User: The target is urease subunit gamma from Jannaschia sp.

Target sequence: MNLTPREKDKLLISLAAMVARGRLERGCKLNHPEAIALITDYVVEGARDGRAVADLMEAGAHVITADQCMDGIAAMIHDVQVEATFPDGTKLVTVHHPIR

Starting nanobody, numbered sequentially along its chain: QVQLQESGGGSVQAGGSLTLSCAASGYTDSIDTMGWFRQAPGKENEGVAAIDFEEDYPTYADSVKGRFTISRDNAKDTVYLRMNSLKPEDTAIYYCASLVYDDEEGEYEIYWGQGTQVTVSS

This is the structural model for those sequences.
């Protein structure tokens, strides 16, 4: 599954990530779209800050843990692919096995 | 499916206050969260605040914490964004948005309104 950001998807990701952060603050476990949104939002914001693709691939796998997700979510999500805008252009960032 | 109508936008001097409201109608029983985005000229959309409908828990972007308050009328599908200590950089079109969660598909759907202009002059 490829979650390439578009304007609509970007708004959805941003709002879902805000909700996910609030739910983690309360000790709630994340569902599938919340987990995707948090990882995707992390990559998008890191790209805007000019971080290297390799750094985002590595750090993106440490945004959330399996404990923070509902049962089965970590196993369902093999990769998160983000088409992210960097200061020097748009690049594809793939976070492999993002929930550990 | 879900229709959103914003109101309360306008012009105000720096330091002033405005309150935005957003009324949801249509298929509102499935709303999980409502919140606000903004888009300033030449900039990307920015999430501003959100409130979940299960616990009425507010979440804010760092840029507005302490100045903005989101709240919900429990008897209505209406949320409010009270904006205090407004700055010129808060100038933007503000969009109300709703997230509807589909348990069977495990996906969110997003709906948004037409937007309301907020202009803060120095």
């Amino acid at each position: 599954m490829n979650l390439t950001p578009r304007e609509k998807d970007k708004l959805l990701i941003s709002l879902a990530a805000m909700v996910a952060r609030g739910r983690l603050e309360r000790g709630c476990k994340l569902n599938h779209p919340e987990a995707i949104a948090l990882i995707t939002d992390y990559v998008v914001e890191g790209a805007r800050d000019g971080r290297a693709v390799a750094d985002l691939m590595e750090a993106g796998a440490h945004v959330i843990t399996a404990d923070q997700c509902m049962d089965g979510i970590a196993a369902m999500i093999h990769d998160v692919q983000v088409e992210a805008t960097f200061p020097d252009g748009t690049k594809l960032v793939t976070v492999h096995h993002p929930i550990r | 499916q879900v229709q959103l109508q914003e109101s309360g936008g306008g012009s105000v001097q720096a330091g002033g206050s405005l309150t935005l409201s957003c009324a949801a109608s249509g298929y509102t029983d499935s709303i999980d969260t409502m919140g606000w985005f903004r888009q300033a000229p030449g900039k990307e959309n920015e999430g501003v605040a959100a409130i979940d409908f299960e616990e009425d828990y507010p979440t804010y972007a760092d840029s507005v914490k302490g100045r903005f308050t989101i709240s919900r009328d429990n008897a209505k599908d209406t949320v409010y964004l009270r904006m205090n200590s407004l700055k010129p950089e808060d100038t933007a079109i503000y969009y109300c948005a709703s997230l509807v969660y589909d348990d069977e598909e495990g996906e969110y759907e997003i709906y948004w309104g037409q937007g309301t202009q907020v202009t803060v002059s120095s």

All effects on binding are estimated from computed structures, and none has been tested experimentally.

The first variant is Gly106Leu/Glu109Thr, in the binder's CDR3. Gly106 only grazes target His32 and Pro33, and Glu109 has no consistent contact. What happens?

Expert: The pair is predicted to be helpful and becomes the reference, the design that further mutations build on. Leu106 rests against target His32 and Met76 and makes a backbone hydrogen bond to His32, while Thr109 finds no steady partner. The added packing is a plausible cause, though the two mutations are not separated.

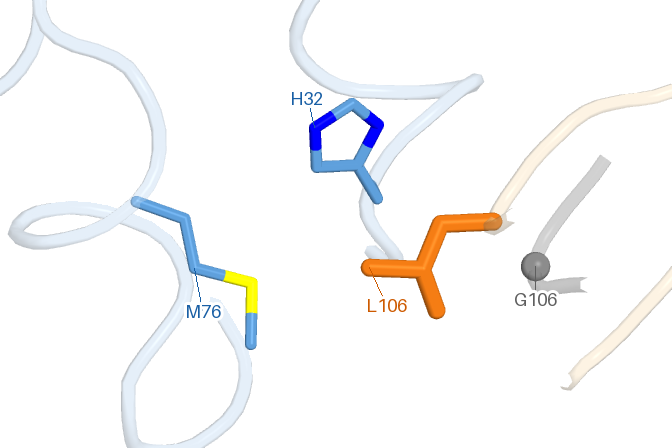
Gly106Leu beside target His32 and Met76, with the old side chain gray, the new one orange and target residues blue. Throughout, dashed lines are the polar contacts of just the one model drawn; a bond that most other predictions lack is treated as absent in the text.

User: CDR3 Leu99 lies against target Leu15 and Ala16. What does Leu99Ile do?

Expert: It is a predicted loss, so leucine stays. Ile99 touches target Leu12 and Leu15 but leaves Ala16, and binder Leu106 and Tyr108 both lose contacts. Branching closer to the backbone may change how the loop sits.

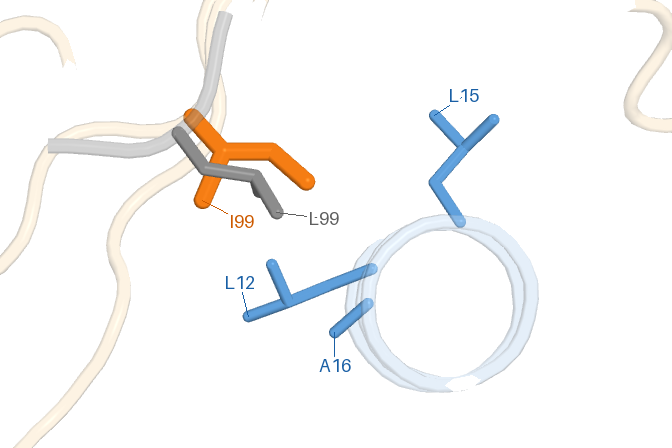
Leu99Ile with target Leu12, Leu15 and Ala16.

User: And Tyr101Trp, where the CDR3 tyrosine rests on target Pro33?

Expert: The calculation disfavors it. Trp101 still meets Pro33, but binder Leu106 loses its hold on target His32 and Met76. The larger ring probably displaces that part of the loop.

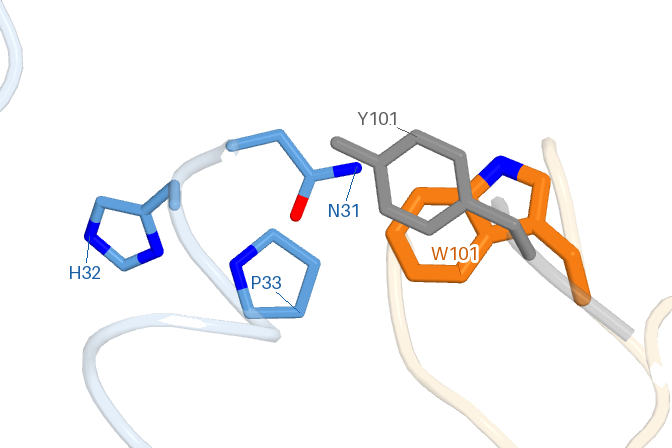
Tyr101Trp near target Asn31, His32 and Pro33.

User: In CDR1, Thr33 touches target Val19. How does Thr33Ile fare?

Expert: It is a predicted gain and joins the reference. Ile33 contacts the same valine, although binder Leu106 slips off target Met76. Isoleucine keeps threonine's branched shape without the hydroxyl, which likely suits a nonpolar partner better.

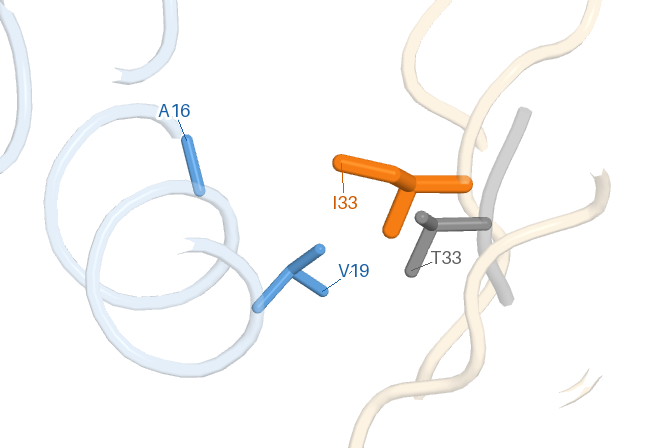
Thr33Ile beside target Ala16 and Val19.

User: What about Tyr101Phe, at the binder's contact with target Pro33?

Expert: It is predicted to be harmful, and tyrosine is retained. Phe101 keeps the proline contact, so the contacts do not explain the result. The missing hydroxyl may matter in these partly polar surroundings.

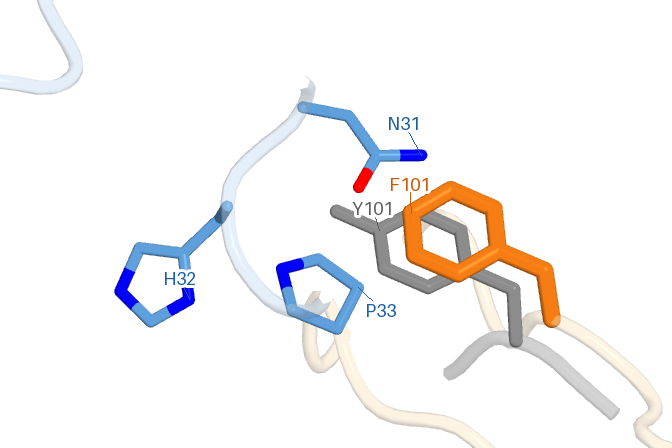
Tyr101Phe with target Asn31, His32 and Pro33.

User: Next is Glu55Asp/Ile110Met. Glu55 in CDR2 forms a salt bridge with target Arg26, and Ile110 in CDR3 touches target Leu11 and Leu12.

Expert: The calculation favors this variant, and both mutations carry forward. Asp55 keeps the salt bridge, while Met110 retains both leucines and adds target Lys8. Binder Asp52 also reaches target Val19, and binder Leu106 regains target Met76. Flexible methionine may fit the helix better, or the shorter acid may steady the bridge; neither can be credited alone.

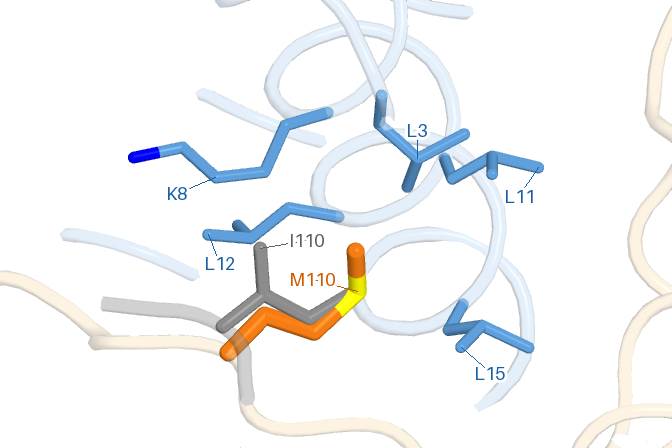
Ile110Met among target Lys8, Leu11 and Leu12.

User: How about Leu106Ser/Met110Gln? These CDR3 residues cover target His32 and Met76, and target Lys8, Leu11 and Leu12, respectively.

Expert: The predicted loss is large. Ser106 keeps the His32 contacts but loses Met76, and Gln110 touches only Leu12. Binder Asp32 also comes near the like-charged target Glu34. Polar side chains probably cover these two largely nonpolar patches poorly, though each mutation's share is unclear.

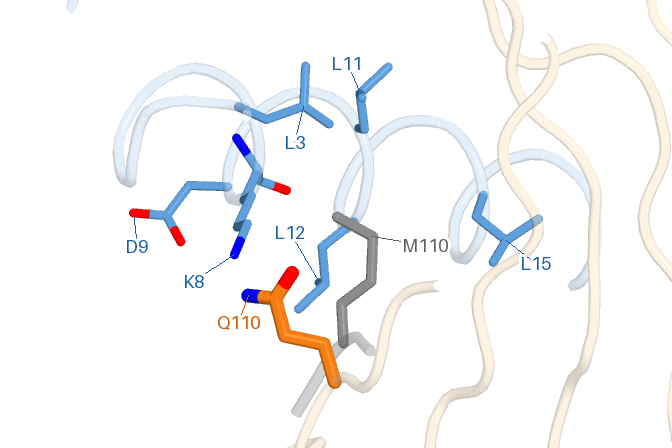
Met110Gln with target Lys8, Asp9, Leu11 and Leu12.

User: CDR3 Tyr108 contacts target Leu12, Ala16, Pro33 and Glu34, hydrogen bonding to the glutamate. What does Tyr108Met give?

Expert: A predicted loss, leaving the reference unchanged. Met108 reaches only Leu12 and Pro33, and binder Asp52 ends up close to target Glu34, another acid. Methionine apparently cannot replace a broad ring with a hydrogen-bonding tip.

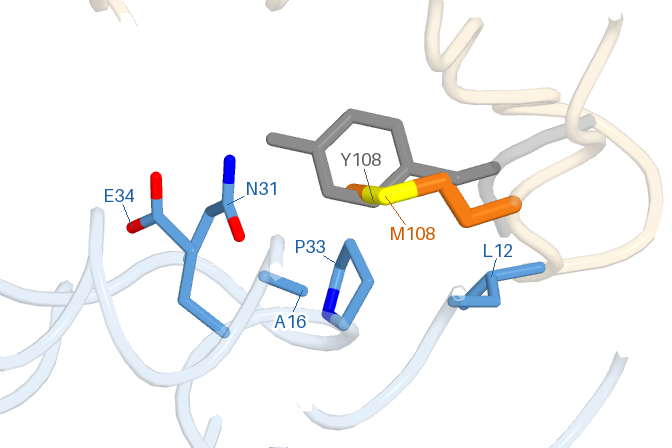
Tyr108Met amid target Leu12, Ala16, Pro33 and Glu34.

User: Consider Leu99Phe/Leu106Tyr in CDR3. Leu99 now touches target Leu12, Leu15 and Ala16, while Leu106 sits on target His32 and Met76.

Expert: This pair is disfavored. Tyr106 preserves leucine's contacts, but Phe99 loses Ala16, and binder Phe37 parts from target Met1. A ring may fit poorly at position 99, although either mutation could be responsible.

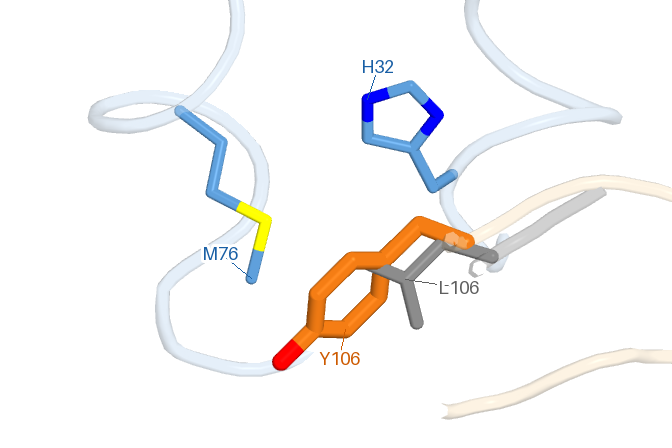
Leu106Tyr beside target His32 and Met76.

User: What happens with Tyr108Trp, given that this binder tyrosine spans target Leu12, Ala16 and Pro33 and bonds to Glu34?

Expert: It is predicted to be harmful. Trp108 keeps the three nonpolar partners but loses Glu34, and binder Leu106 detaches from target His32 and Met76. A salt bridge appears between binder Glu44 and target Arg48, but seemingly cannot offset the missing hydroxyl and extra bulk.

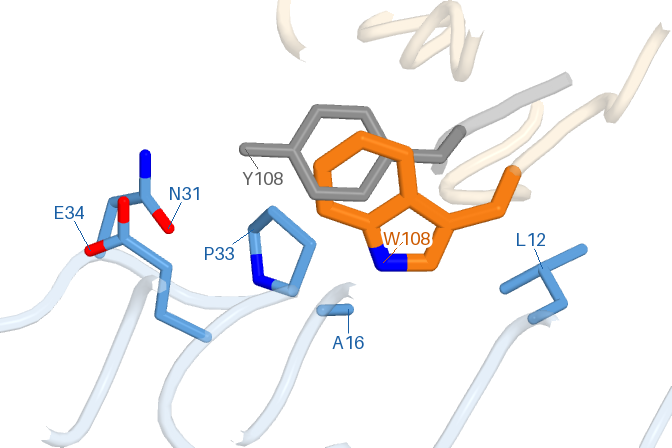
Tyr108Trp with target Leu12, Ala16, Pro33 and Glu34.

User: And Leu106Glu, replacing the CDR3 leucine that lies on target His32 and Met76?

Expert: The calculation disfavors it. Glu106 only brushes those residues, and binder Tyr108 loses its hydrogen bond to target Glu34. A carboxylate likely prefers water to lying against methionine.

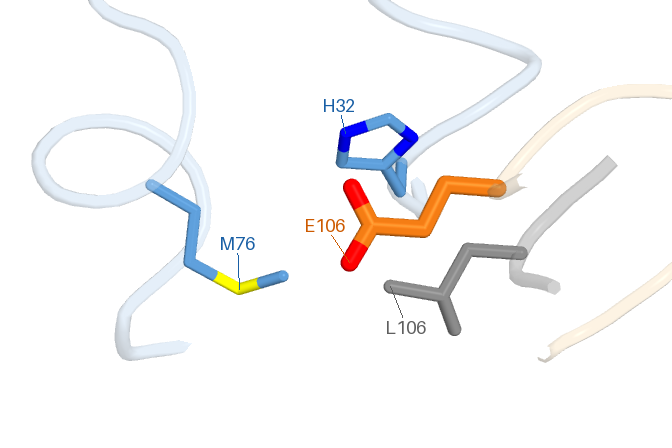
Leu106Glu near target His32 and Met76.

User: Ile33Phe/Tyr101Glu changes the CDR1 contact with target Val19 and the CDR3 contact with target Pro33. What is the result?

Expert: Together they are a predicted loss. Phe33 adds target Leu15 and Ala16, and Glu101 adds a hydrogen bond to target Asn31. However, binder Leu99 loses Ala16, and binder Leu106 loses target Met76 and its bond to His32. The phenylalanine may crowd CDR3, so that new contacts come at the expense of existing ones, but its effect is not isolated.

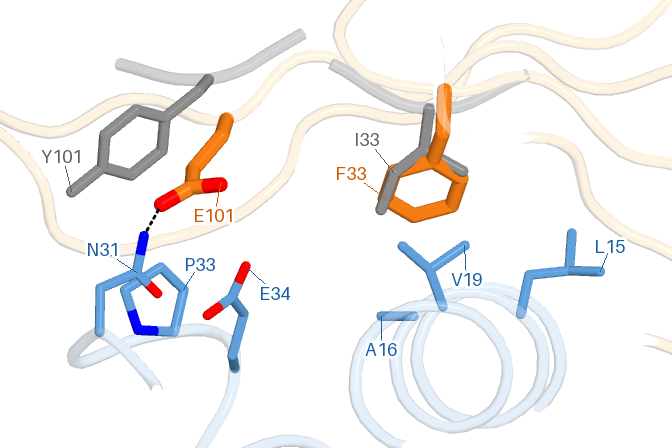
Ile33Phe/Tyr101Glu with target Leu15, Ala16, Val19, Asn31 and Pro33.

User: CDR2 Asp55 pairs with target Arg26. What does Asp55Gly do?

Expert: It is predicted to be very harmful. Gly55 scarcely reaches the arginine, binder Tyr108 loses its bond to target Glu34, and binder Asp32 approaches that same acid. Removing the salt bridge is the likely main cost, perhaps compounded by a looser loop.

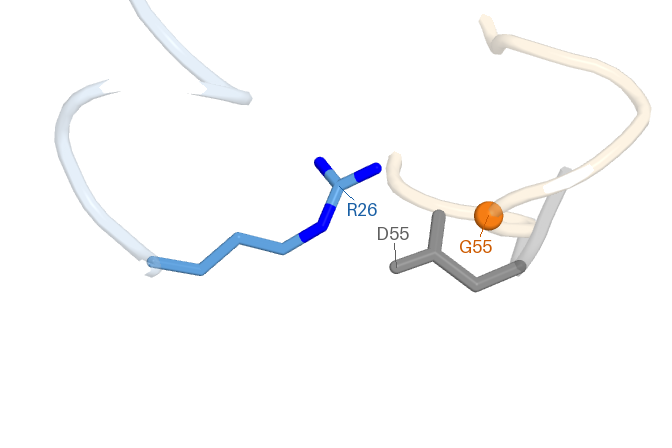
Asp55Gly beside target Arg26.

User: Its CDR2 neighbor Glu54 forms a salt bridge with target Arg23. How does Glu54Arg fare?

Expert: The charge reversal is a predicted gain and enters the reference. Arg54 lies against Arg23 despite their like charges and forms a salt bridge with target Glu34. Binder Phe37 and Leu99 lose target Met1 and Leu12, respectively. Giving Glu34 a positive partner on an otherwise acidic part of the binder plausibly outweighs those costs.

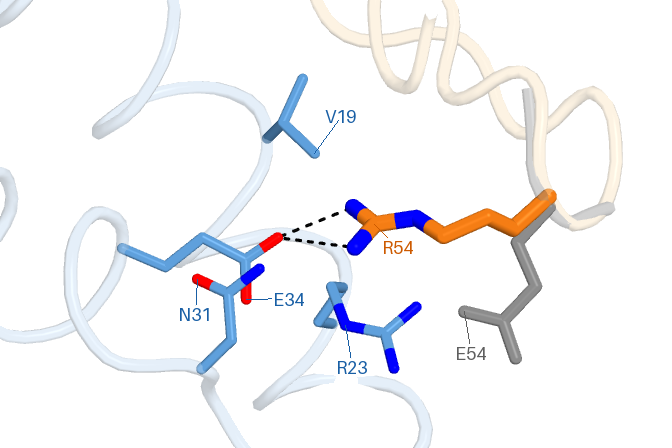
Glu54Arg with target Val19, Arg23, Asn31 and Glu34.

User: In this reference, CDR3 Leu99 touches target Ala16, and Tyr101 touches target Pro33. What about Leu99Ile/Tyr101Phe?

Expert: The calculation strongly disfavors it. Ile99 trades Ala16 for target Leu15, while Phe101 stays on Pro33. Binder Leu106 loses target Met76 and its His32 bond, and binder Tyr108 loses a hydrogen bond to target Asn31. Each mutation is disfavored alone in an earlier reference, so their costs probably accumulate.

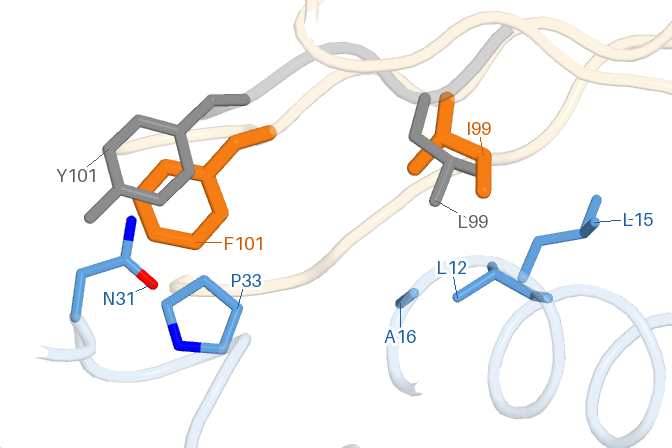
Leu99Ile/Tyr101Phe near target Leu15, Ala16, Asn31 and Pro33.

User: And Leu99Ile/Tyr108Gly? Both binder residues touch target Ala16, and the tyrosine also meets target Leu12 and Pro33 and bonds to Asn31 and Glu34.

Expert: This variant is a predicted loss. Ile99 contacts target Leu12, Leu15 and Ala16, but Gly108 hardly touches anything, and binder Met110 leaves target Lys8. Binder Tyr101 and Glu105 take over hydrogen bonds to Glu34 and Asn31, respectively, which may partly make up for the missing ring.

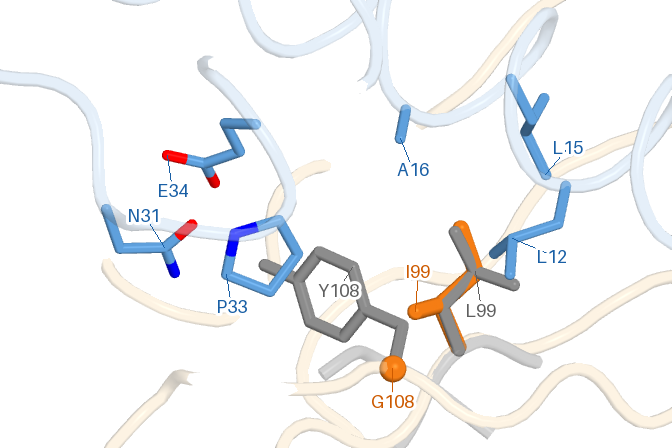
Leu99Ile/Tyr108Gly with target Leu12, Leu15, Ala16, Asn31, Pro33 and Glu34.

User: What of Leu99Ile/Leu106Gly, changing one CDR3 leucine on target Ala16 and another on target His32 and Met76?

Expert: It is predicted to be harmful. Ile99 shifts to target Leu12 and Leu15, Gly106 has no lasting contact, and binder Tyr108 loses its bond to target Asn31. Uncovering the His32 and Met76 patch may contribute, though the isoleucine could also account for the result.

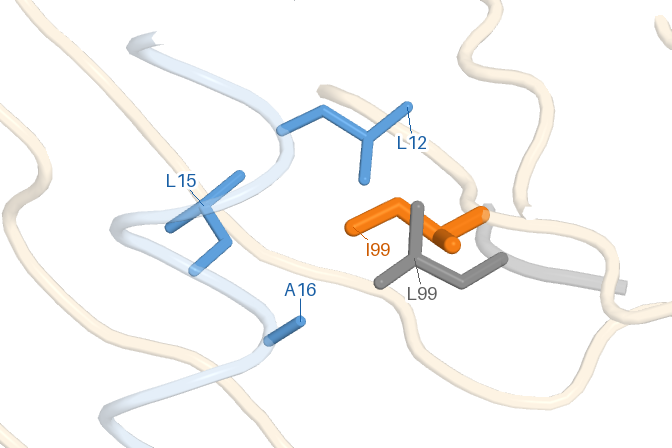
Leu99Ile beside target Leu12, Leu15 and Ala16.

User: How does Leu99Ile alone compare with the current reference, where the leucine touches target Ala16?

Expert: It is disfavored here too. Ile99 again moves to target Leu12 and Leu15, while binder Leu106 loses target Met76 and binder Tyr108 loses its bond to target Asn31. This suggests that side-chain shape at position 99 helps seat the rest of CDR3.

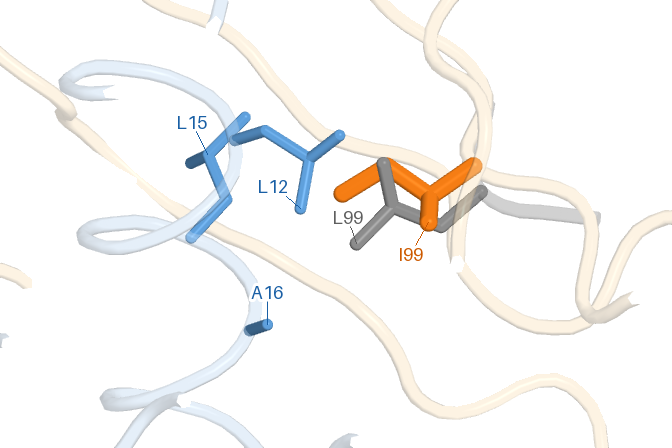
Leu99Ile shown with target Leu12, Leu15 and Ala16.

User: CDR3 Met110 covers target Lys8, Leu11 and Leu12. What does Met110Gln do by itself?

Expert: It brings a large predicted loss, so methionine stays. Gln110 keeps Lys8 and Leu12 and gains a hydrogen bond to target Asp9, but loses Leu11. The new bond probably cannot repay the cost of placing a polar amide among leucines.

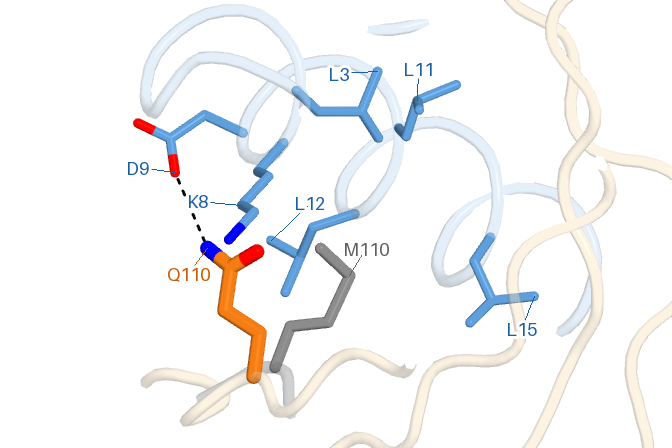
Met110Gln among target Lys8, Asp9, Leu11 and Leu12.

User: Which design is best overall, and what does this target want from a binder?

Expert: The best carries Thr33Ile/Glu54Arg/Glu55Asp/Gly106Leu/Glu109Thr/Ile110Met, a large predicted gain over the start, with a confidently modeled interface.

Its sequence: QVQLQESGGGSVQAGGSLTLSCAASGYTDSIDIMGWFRQAPGKENEGVAAIDFRDDYPTYADSVKGRFTISRDNAKDTVYLRMNSLKPEDTAIYYCASLVYDDEELEYTMYWGQGTQVTVSS

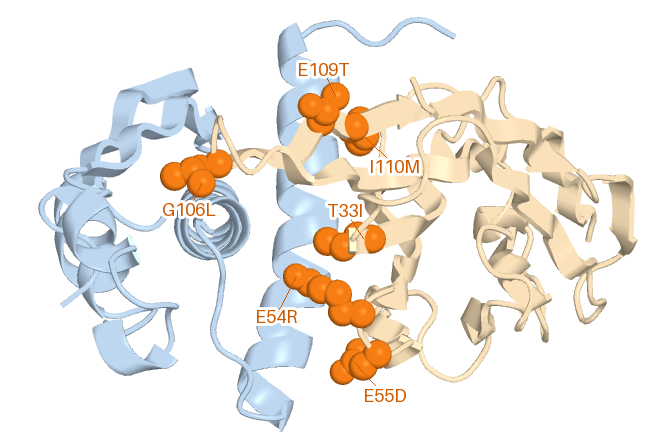
The final complex, with the target pale blue, the binder pale orange and side chains that differ from the start as orange spheres.

The predictions favor nonpolar side chains of moderate size along the target helix from Lys8 to Val19: isoleucine at binder position 33, leucine at 99 and methionine at 110. Around target Asn31 to Glu34, they favor tyrosines at 101 and 108, the latter combining broad packing with hydrogen bonds, and leucine at 106 to cover target His32 and Met76.

In CDR2, they favor an acid at 55 facing target Arg26 and an arginine at 54 reaching target Glu34. Binder Asp52, Tyr57 and framework residues such as Phe37 and Trp112 also make modeled contacts, but no variant tests them, and Thr109 has no demonstrated role.

The calculation argues against glutamine at 110, glutamate at 106, glycine at 55, isoleucine at 99, and enlarging either CDR3 tyrosine or removing its hydroxyl. Above all, it favors side chains that fit their own patch while leaving the rest of CDR3 seated on the target.